Nanobody design against the ribosomal silencing factor RsfS

The target is the ribosomal silencing factor RsfS from Ichthyocystis.

Target sequence: MDDLLHQLIINTLETHKAQDVVFLDTSSFSTIFDSMIVASVGNPRHVQALGRYLVEALRKDKYQIVGVEGEGDGNWILIDAGVTIIHIMLTEVREYYAIEELWNKSPGSSRK

Starting nanobody, with both chains numbered sequentially and not by an antibody scheme: EVQLVESGGGLVQAGGSLRLSCVASGIPLSYYWTAWYRQPPGNERDWVATILAFQTQYADSVKGRFTVSRDNAKNTLYLQMNSLEPEDTATYYCWDQKNDIWGQGTLVTVSS

This is the structural model for those sequences.
């Protein structure tokens, strides 16, 4: 895993007042993603601002940004940084979808 | 409530094409790990393709012939299947990793 990338992401989120920052190791069941980082904030303008700060920080340090989803509405932003996916969510949206609760099983192995 | 509904299956001759659809409700597909699987008659489900954020992966047996895509406005996952072979005959399922939910499936029969 890329510890410098994760530190940059987590430090940026915390510096800009994200709450409940969670790191998830996804390398055991994904060949594209190694990790996922989830954070919440209290209002839509803060979601949008935090998305911009993180994109700027990634670009400044020359990290890949494959794509960004959800920039316009301030409910839920996804930043695809290649090996790491970042979710920035309103607190109530995060509670509703509970995205950090992942199945750790590979599809098709011992599935019914 | 999360639901996935596949459609677009049918009978097609070898060398032909079909496009499968999976309409999701209860989750915004753009933020989720989703995949296509297939179950040939009398066999286990086999992984076909995954879409994760802005990245895609394919099983070796379908690379170059199948394309997974997503229409976020319609909350719909697609599987474009070209150059179909009799071995592609199966019930095709879409799958949502986070909730471990499958659709009911759509049957594809490829005749020689």
């Amino acid at each position: 895993m890329d510890d410098l990338l994760h530190q940059l992401i987590i430090n940026t989120l915390e510096t800009h007042k994200a709450q409940d920052v969670v790191f998830l190791d996804t390398s055991s069941f994904s060949t594209i993603f190694d990790s996922m980082i989830v954070a919440s904030v209290g209002n839509p303008r803060h979601v949008q601002a935090l998305g911009r700060y993180l994109v700027e920080a990634l670009r400044k340090d020359k990290y890949q940004i494959v794509g960004v989803e959800g920039e316009g509405d301030g409910n839920w932003i996804l930043i695809d940084a290649g090996v790491t996916i970042i979710h920035i969510m309103l607190t109530e949206v995060r509670e509703y979808y509970a995205i950090e609760e992942l199945w750790n099983k590979s599809p098709g192995s011992s599935r019914k | 409530e999360v639901q996935l509904v596949e459609s677009g299956g049918g009978l097609v001759q070898a060398g032909g094409s079909l496009r499968l659809s999976c309409v999701a409700s209860g989750i915004p597909l753009s933020y989720y790990w989703t995949a296509w699987y297939r179950q040939p008659p009398g066999n286990e489900r086999d992984w076909v393709a995954t879409i994760l954020a802005f990245q895609t992966q394919y099983a070796d047996s379908v690379k170059g012939r199948f394309t997974v895509s997503r229409d976020n406005a319609k909350n719909t996952l697609y599987l474009q299947m070209n150059s179909l072979e009799p071995e592609d005959t199966a019930t095709y399922y879409c799958w949502d990793q986070k909730n471990d939910i499958w659709g009911q499936g759509t049957l594809v029969t490829v005749s020689s």

Every structure and every effect on binding described here comes from computation, not experiment.

1. Y31L + Q55L is expected to be a far weaker binder than the starting design, which remains the parent sequence. In the parent, CDR1 Tyr31 lies against the target's Glu69, Trp76 and Leu78 and hydrogen bonds to the Trp76 backbone, while CDR2 Gln55 bonds to target Asp80 and the Gly82 backbone. Leucine side chains cannot form hydrogen bonds, a plausible cost at either site, but the variant has no reliable pose in which to check this.

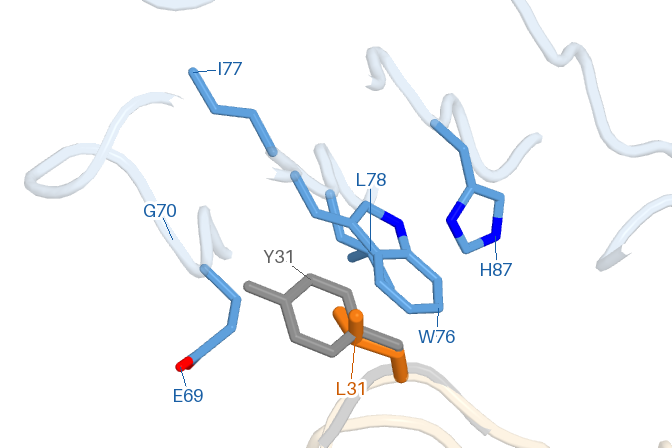
Y31L overlaid on the parent's pose near target Glu69, Trp76 and Leu78, with the old side chain gray, the new one orange and target residues blue. Only one of the repeated predictions is pictured each time, with dashes for its possible hydrogen bonds; the text counts only contacts that most of the models share.

2. L52V + Q97G gives an expected stronger binder and becomes the parent sequence. In CDR2, Val52 keeps leucine's contact with target Phe33 and adds Ile32, which the binder's Thr50 now also reaches. In CDR3, Gly97 gives up glutamine's hydrogen bond to the target's Trp103 backbone and only grazes Leu102. The shorter valine may let CDR2 settle against the hydrophobic Ile32 and Phe33, though neither substitution can be credited alone.

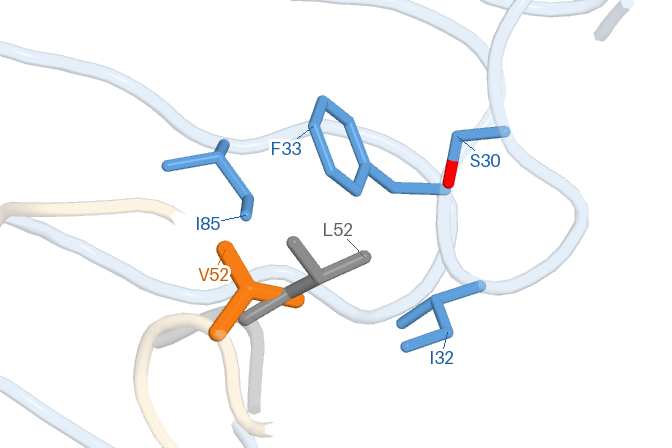
L52V beside target Ile32, Phe33 and Ile85.

3. With P28S + F54Y, a much weaker binder is expected, and the parent is kept. The binder's Pro28 rests on target Trp76 and Tyr97, and its Phe54 lies along target Val66 to Glu69 and against Asp80. Serine removes a rigid, nonpolar ring from CDR1, while tyrosine adds a hydroxyl that may not fit in CDR2's site. Either could matter, as the variant cannot be placed with confidence.

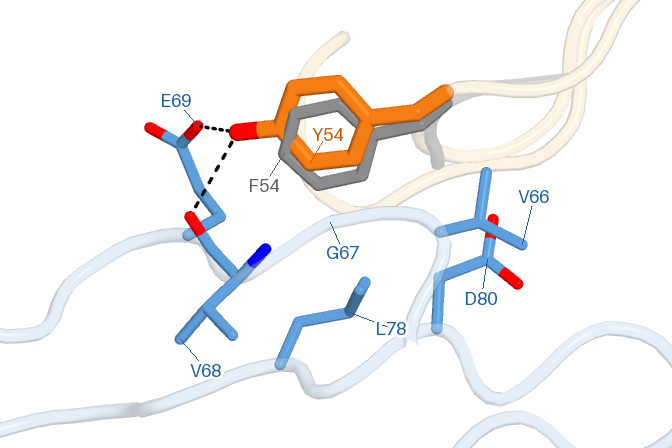
F54Y with target Val66 to Glu69, Leu78 and Asp80.

4. Q57Y alone is expected to make a far weaker binder and is dropped. Gln57 in CDR2 hydrogen bonds to target Thr31 and touches Ile32. No dependable pose emerges with tyrosine, but the result suggests that a bulky, rigid ring cannot stand in for the flexible amide here.

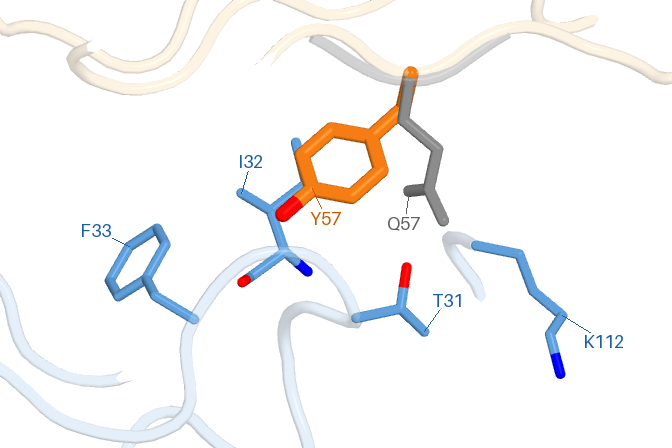
Q57Y overlaid on the parent's pose near target Thr31, Ile32 and Phe33.

5. W33P + F54H is also expected to be a much weaker binder, so the parent stands. CDR1 Trp33 covers target Phe29, Ser30 and Trp103, whereas proline meets Phe33 and Trp103. The binder's His54 keeps the backbone hydrogen bond to target Asp80 and adds a bond to Glu69, but loses phenylalanine's packing against Val66 and Asp80. The new polar contact apparently cannot offset the lost nonpolar surface or any strain from proline.

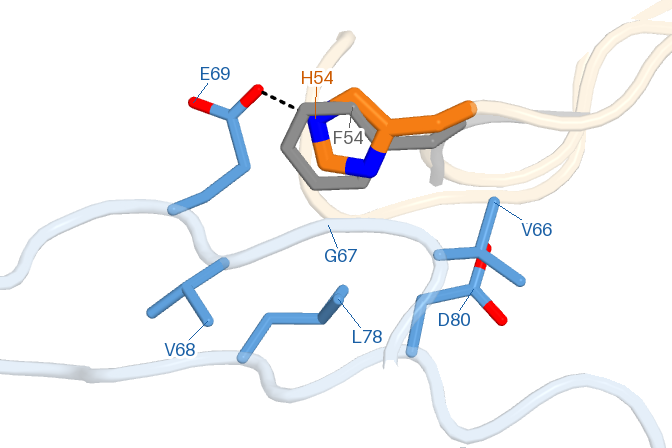
F54H with target Val66, Glu69 and Asp80.

6. For V52T + D100E, the expectation is a far weaker binder, and neither substitution is kept. Threonine resembles the binder's Val52 in shape but would bring a hydroxyl up to target Ile32 and Phe33. CDR3 Asp100, which pairs with target Arg111 in the starting design, has no stable contact in the current parent. That makes position 52 the likelier cause, although there is no trustworthy pose to support the inference.

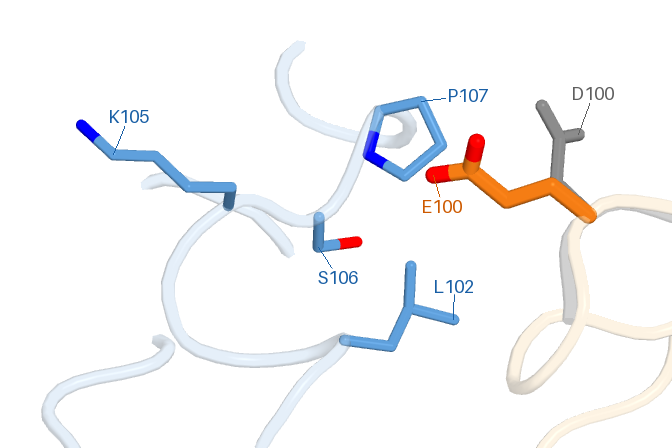
D100E overlaid on the parent's pose near target Leu102, Lys105 and Pro107.

7. P28D + Y31F yields what is expected to be a much weaker binder and is set aside. In CDR1, Asp28 loses proline's contacts with target Trp76 and Tyr97. Phe31 still lies against target Glu69, Trp76 and Leu78 but lacks tyrosine's hydrogen bond to the Trp76 backbone, and the binder's Tyr32 parts from target Ile99. Both the charge beside an aromatic patch and the missing hydroxyl could loosen the loop.

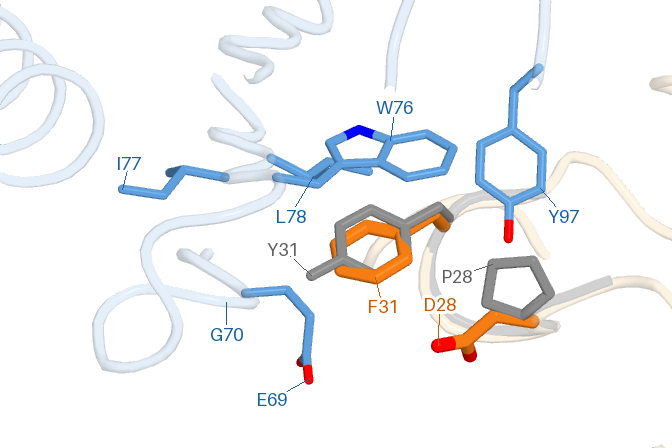
Y31F and P28D with target Glu69, Trp76, Leu78 and Tyr97.

8. A53L + F54W is expected to be a far weaker binder, leaving the parent unchanged. The binder's Ala53 fits against target Leu78 and Asp80, right beside the hydrogen bond from its Phe54 backbone to Asp80. Enlarging both neighbors may crowd CDR2 off this surface, though the model settles on no convincing arrangement.

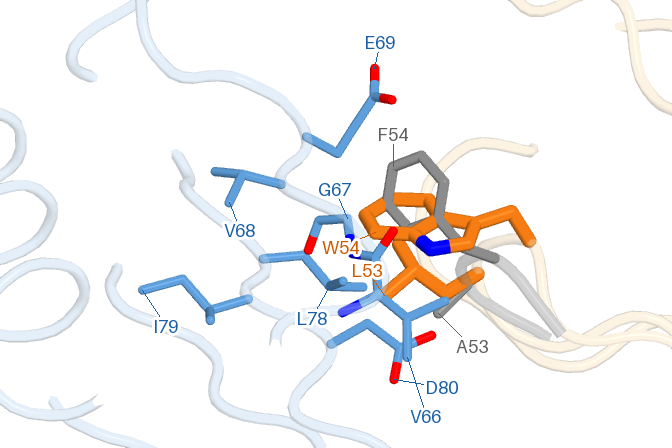
F54W and A53L overlaid on the parent's pose near target Val66 to Glu69 and Leu78 to Asp80.

9. W33Y is expected to be a stronger binder and is carried forward as the parent sequence. CDR1 Tyr33 retains tryptophan's contacts with target Phe29, Ser30 and Trp103 and adds Phe33. In CDR3, Trp95 picks up target Ser106 while Lys98 leaves target Leu102. The smaller aromatic ring probably fits better among the target's own rings, while offering a broad face that proline lacks.

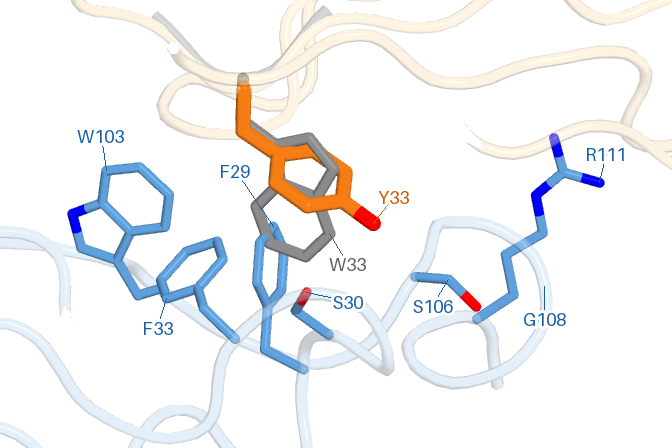
W33Y among target Phe29, Ser30, Phe33 and Trp103.

10. From Y33R + Q57L, a far weaker binder is expected, and the pair is discarded. Arginine would put a charge where the binder's Tyr33 meets target Phe29, Phe33 and Trp103. Leucine cannot make Gln57's hydrogen bond to target Thr31. Both are plausible liabilities, and with no reliable pose they cannot be told apart.

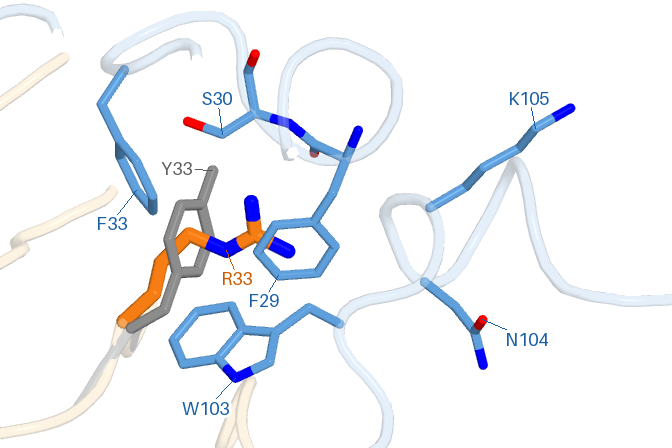
Y33R overlaid on the parent's pose near target Phe29, Phe33 and Trp103.

11. F54K + D100Q is expected to be a much weaker binder and is not adopted. Lysine might seem suited to the target's acidic Glu69 and Asp80, but it removes the flat ring that the binder's Phe54 lays along target Val66 to Glu69. Since the binder's Asp100 has no lasting contact, losing that ring is the more probable cause, although the variant's placement is uncertain.

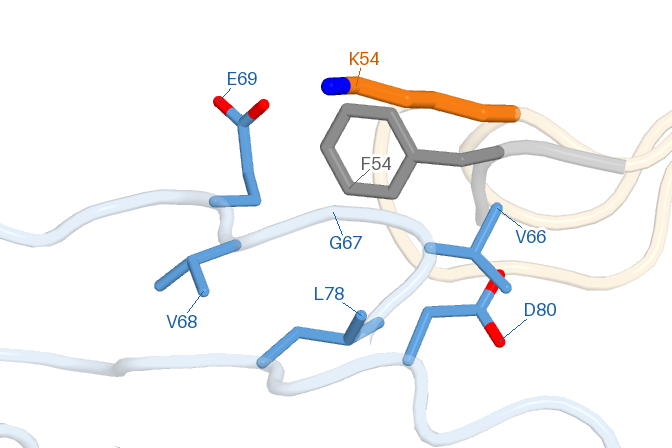
F54K overlaid on the parent's pose near target Val66, Glu69 and Asp80.

12. Q55K + K98F makes an expected stronger binder and becomes the parent sequence. CDR2 Lys55 keeps glutamine's contacts with target Ile32 and the Gly82 backbone, and turns the hydrogen bond with Asp80 into a salt bridge. CDR3 Phe98 gives up lysine's bonds to the target's Tyr97 and Ala98 backbone and its contact with Glu101, nestling instead among Met36, Ile99 and Trp103. The binder's Tyr31, Tyr33 and Ala53 gain target Ile77, Ile32 and Ile85 respectively, while its Trp95 leaves Ser106. Charge pairing and hydrophobic burial may both contribute, in unknown shares.

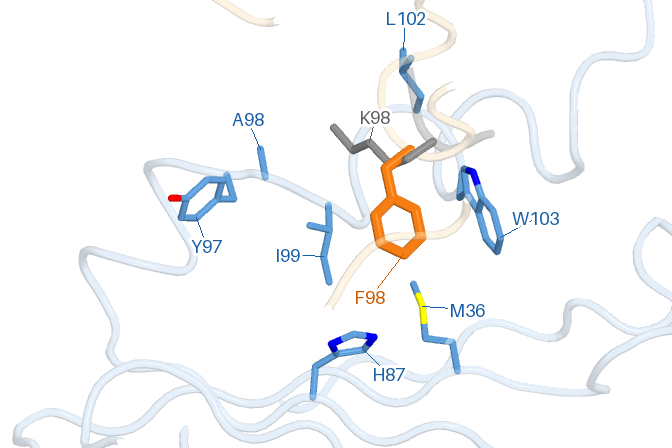
K98F with target Met36, Tyr97, Ile99 and Trp103.

13. F54I by itself is expected to give a far weaker binder, so Phe54 stays. Isoleucine is hydrophobic too, yet the variant finds no credible pose. Its branched side chain probably cannot lie flat over target Gly67 and its neighbors as phenylalanine does, which suggests that shape matters here as well as hydrophobicity.

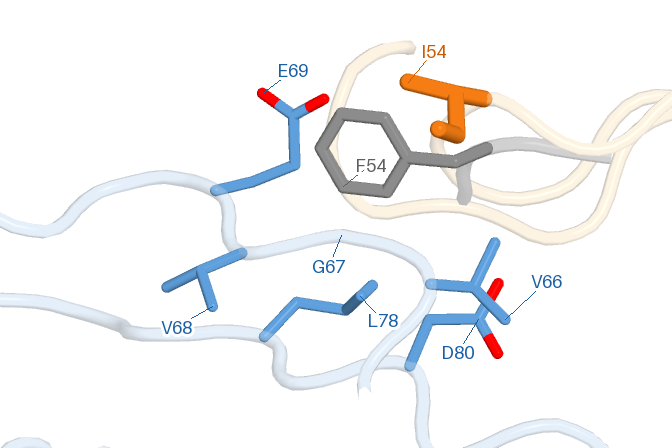
F54I beside target Val66, Gly67, Val68 and Glu69.

14. G26P + S30R is expected to bind about as well as the parent sequence, which is retained. In CDR1, Pro26 brushes target Tyr96 and Tyr97, where glycine brushes only Tyr97. Arg30 keeps serine's contact with target Glu69 and adds a salt bridge to it. Elsewhere, the binder's Lys55 gains target Ile85 and its Tyr31 loses Ile77. The new charge pair brings no clear net benefit, perhaps because water competes for it.

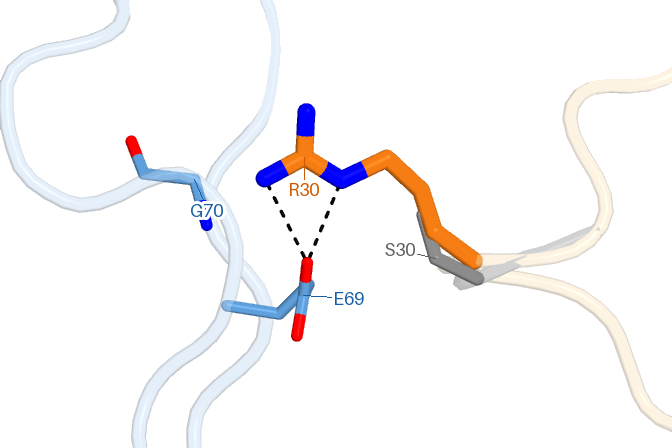
S30R beside target Glu69 and Gly70.

15. With K55I, the nanobody is expected to be a far weaker binder, and lysine is kept. Isoleucine could in principle touch target Ile32, but its side chain can form neither the salt bridge to Asp80 nor the hydrogen bond to the Gly82 backbone. No firm pose is obtained. As glutamine and lysine both serve here, and the earlier leucine variant fares badly, the position appears to need a hydrogen bond donor.

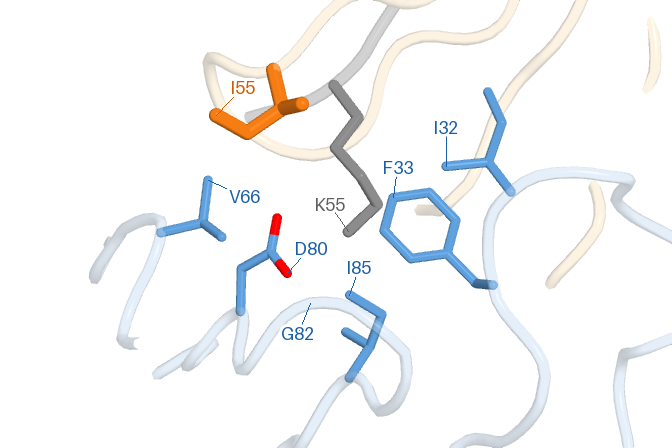
K55I with target Ile32, Asp80 and Gly82.

16. Y33R + F98Y is expected to be a weaker binder and is not carried forward. The binder's Arg33 still touches target Phe33 but trades Ile32 and Trp103 for hydrogen bonds to the backbone of Arg111 and Lys112. Its Tyr98 keeps target Ile99 and gains Leu102 but loses Met36 and Trp103. The binder's Tyr32, Thr50 and Gly97 also lose their links to target Tyr97, Ile32 and Trp103 respectively, while framework Trp102 gains Arg111. Contacts at the target's possibly mobile chain end seem a poor exchange for hydrophobic packing.

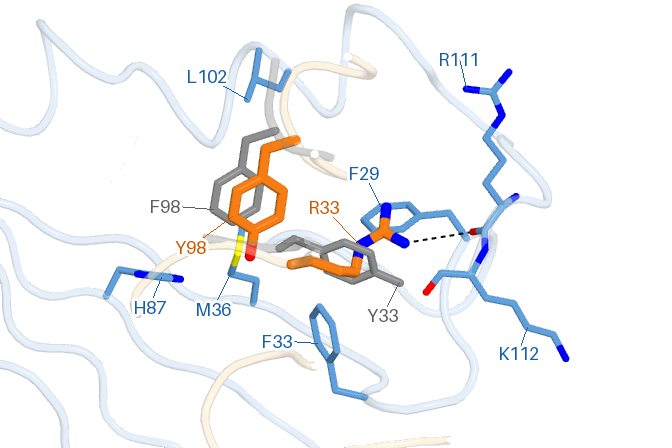
Y33R and F98Y with target Phe33, Met36, Leu102, Arg111 and Lys112.

17. Y31G + W95N is expected to be a much weaker binder, and the parent holds. CDR1 Gly31 only skims target Trp76, Leu78, His87 and Ile99, without tyrosine's close packing or hydrogen bond. The binder's Tyr32 loses target Ile99, and its Tyr33 and Thr50 lose Ile32. New links from framework Arg70 and Asn72 to target Glu69, and from Lys55 to target Phe33, do not compensate. Binder position 95 has no stable contact before or after, so removing Tyr31 is the likelier cause.

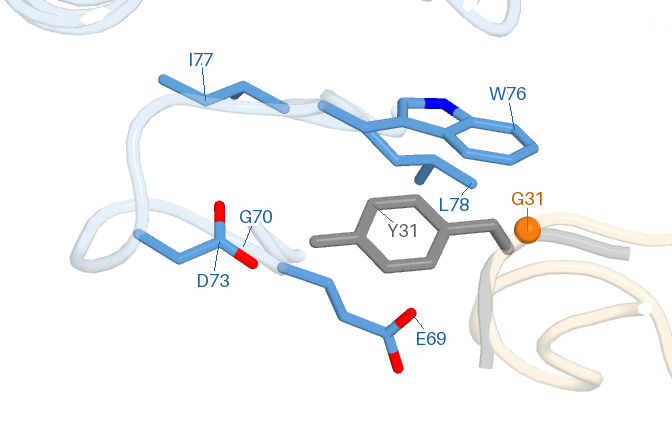
Y31G with target Glu69, Trp76, Ile77 and Leu78.

The best design overall is variant 12, which carries L52V + Q97G + W33Y + Q55K + K98F. It is expected to be a far stronger binder than the starting nanobody, and its interface is predicted with confidence.

Final sequence: EVQLVESGGGLVQAGGSLRLSCVASGIPLSYYYTAWYRQPPGNERDWVATIVAFKTQYADSVKGRFTVSRDNAKNTLYLQMNSLEPEDTATYYCWDGFNDIWGQGTLVTVSS

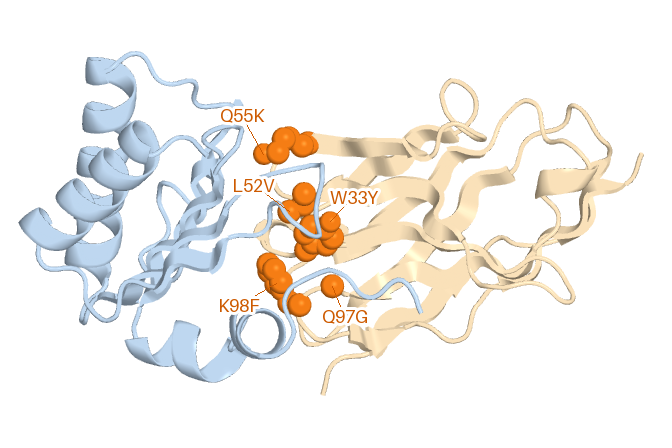
The whole final complex, with the target pale blue, the binder pale orange and the side chains that differ from the start as orange spheres.

The predictions favor a binder that covers the hydrophobic patches of RsfS with closely fitting side chains and secures them with polar contacts. In CDR1, that means Pro28, Tyr31 and Tyr32 around target Trp76, with Tyr31 supplying both a ring and a hydrogen bond. Tyrosine is preferred to tryptophan at position 33, facing target Ile32, Phe33 and Trp103. In CDR3, the favored design sets Phe98 against target Met36, Ile99 and Trp103, and its Gly97 backbone bonds to Trp103.

In CDR2, the predictions favor small nonpolar residues at 52 and 53, phenylalanine at 54 along target Val66 to Glu69, a donor such as lysine at 55 for target Asp80 and Gly82, and glutamine at 57 for target Thr31. Of the retained substitutions, only W33Y is tested alone, so the others are supported as pairs.

The clearest things to avoid are isoleucine at 54 or 55 and tyrosine at 57, each predicted to be very costly by itself. Paired substitutions also argue, less directly, against replacing Pro28 or Tyr31, placing arginine or proline at 33, adding polarity at 52 or bulk at 53, and exchanging Phe54 even for another aromatic residue.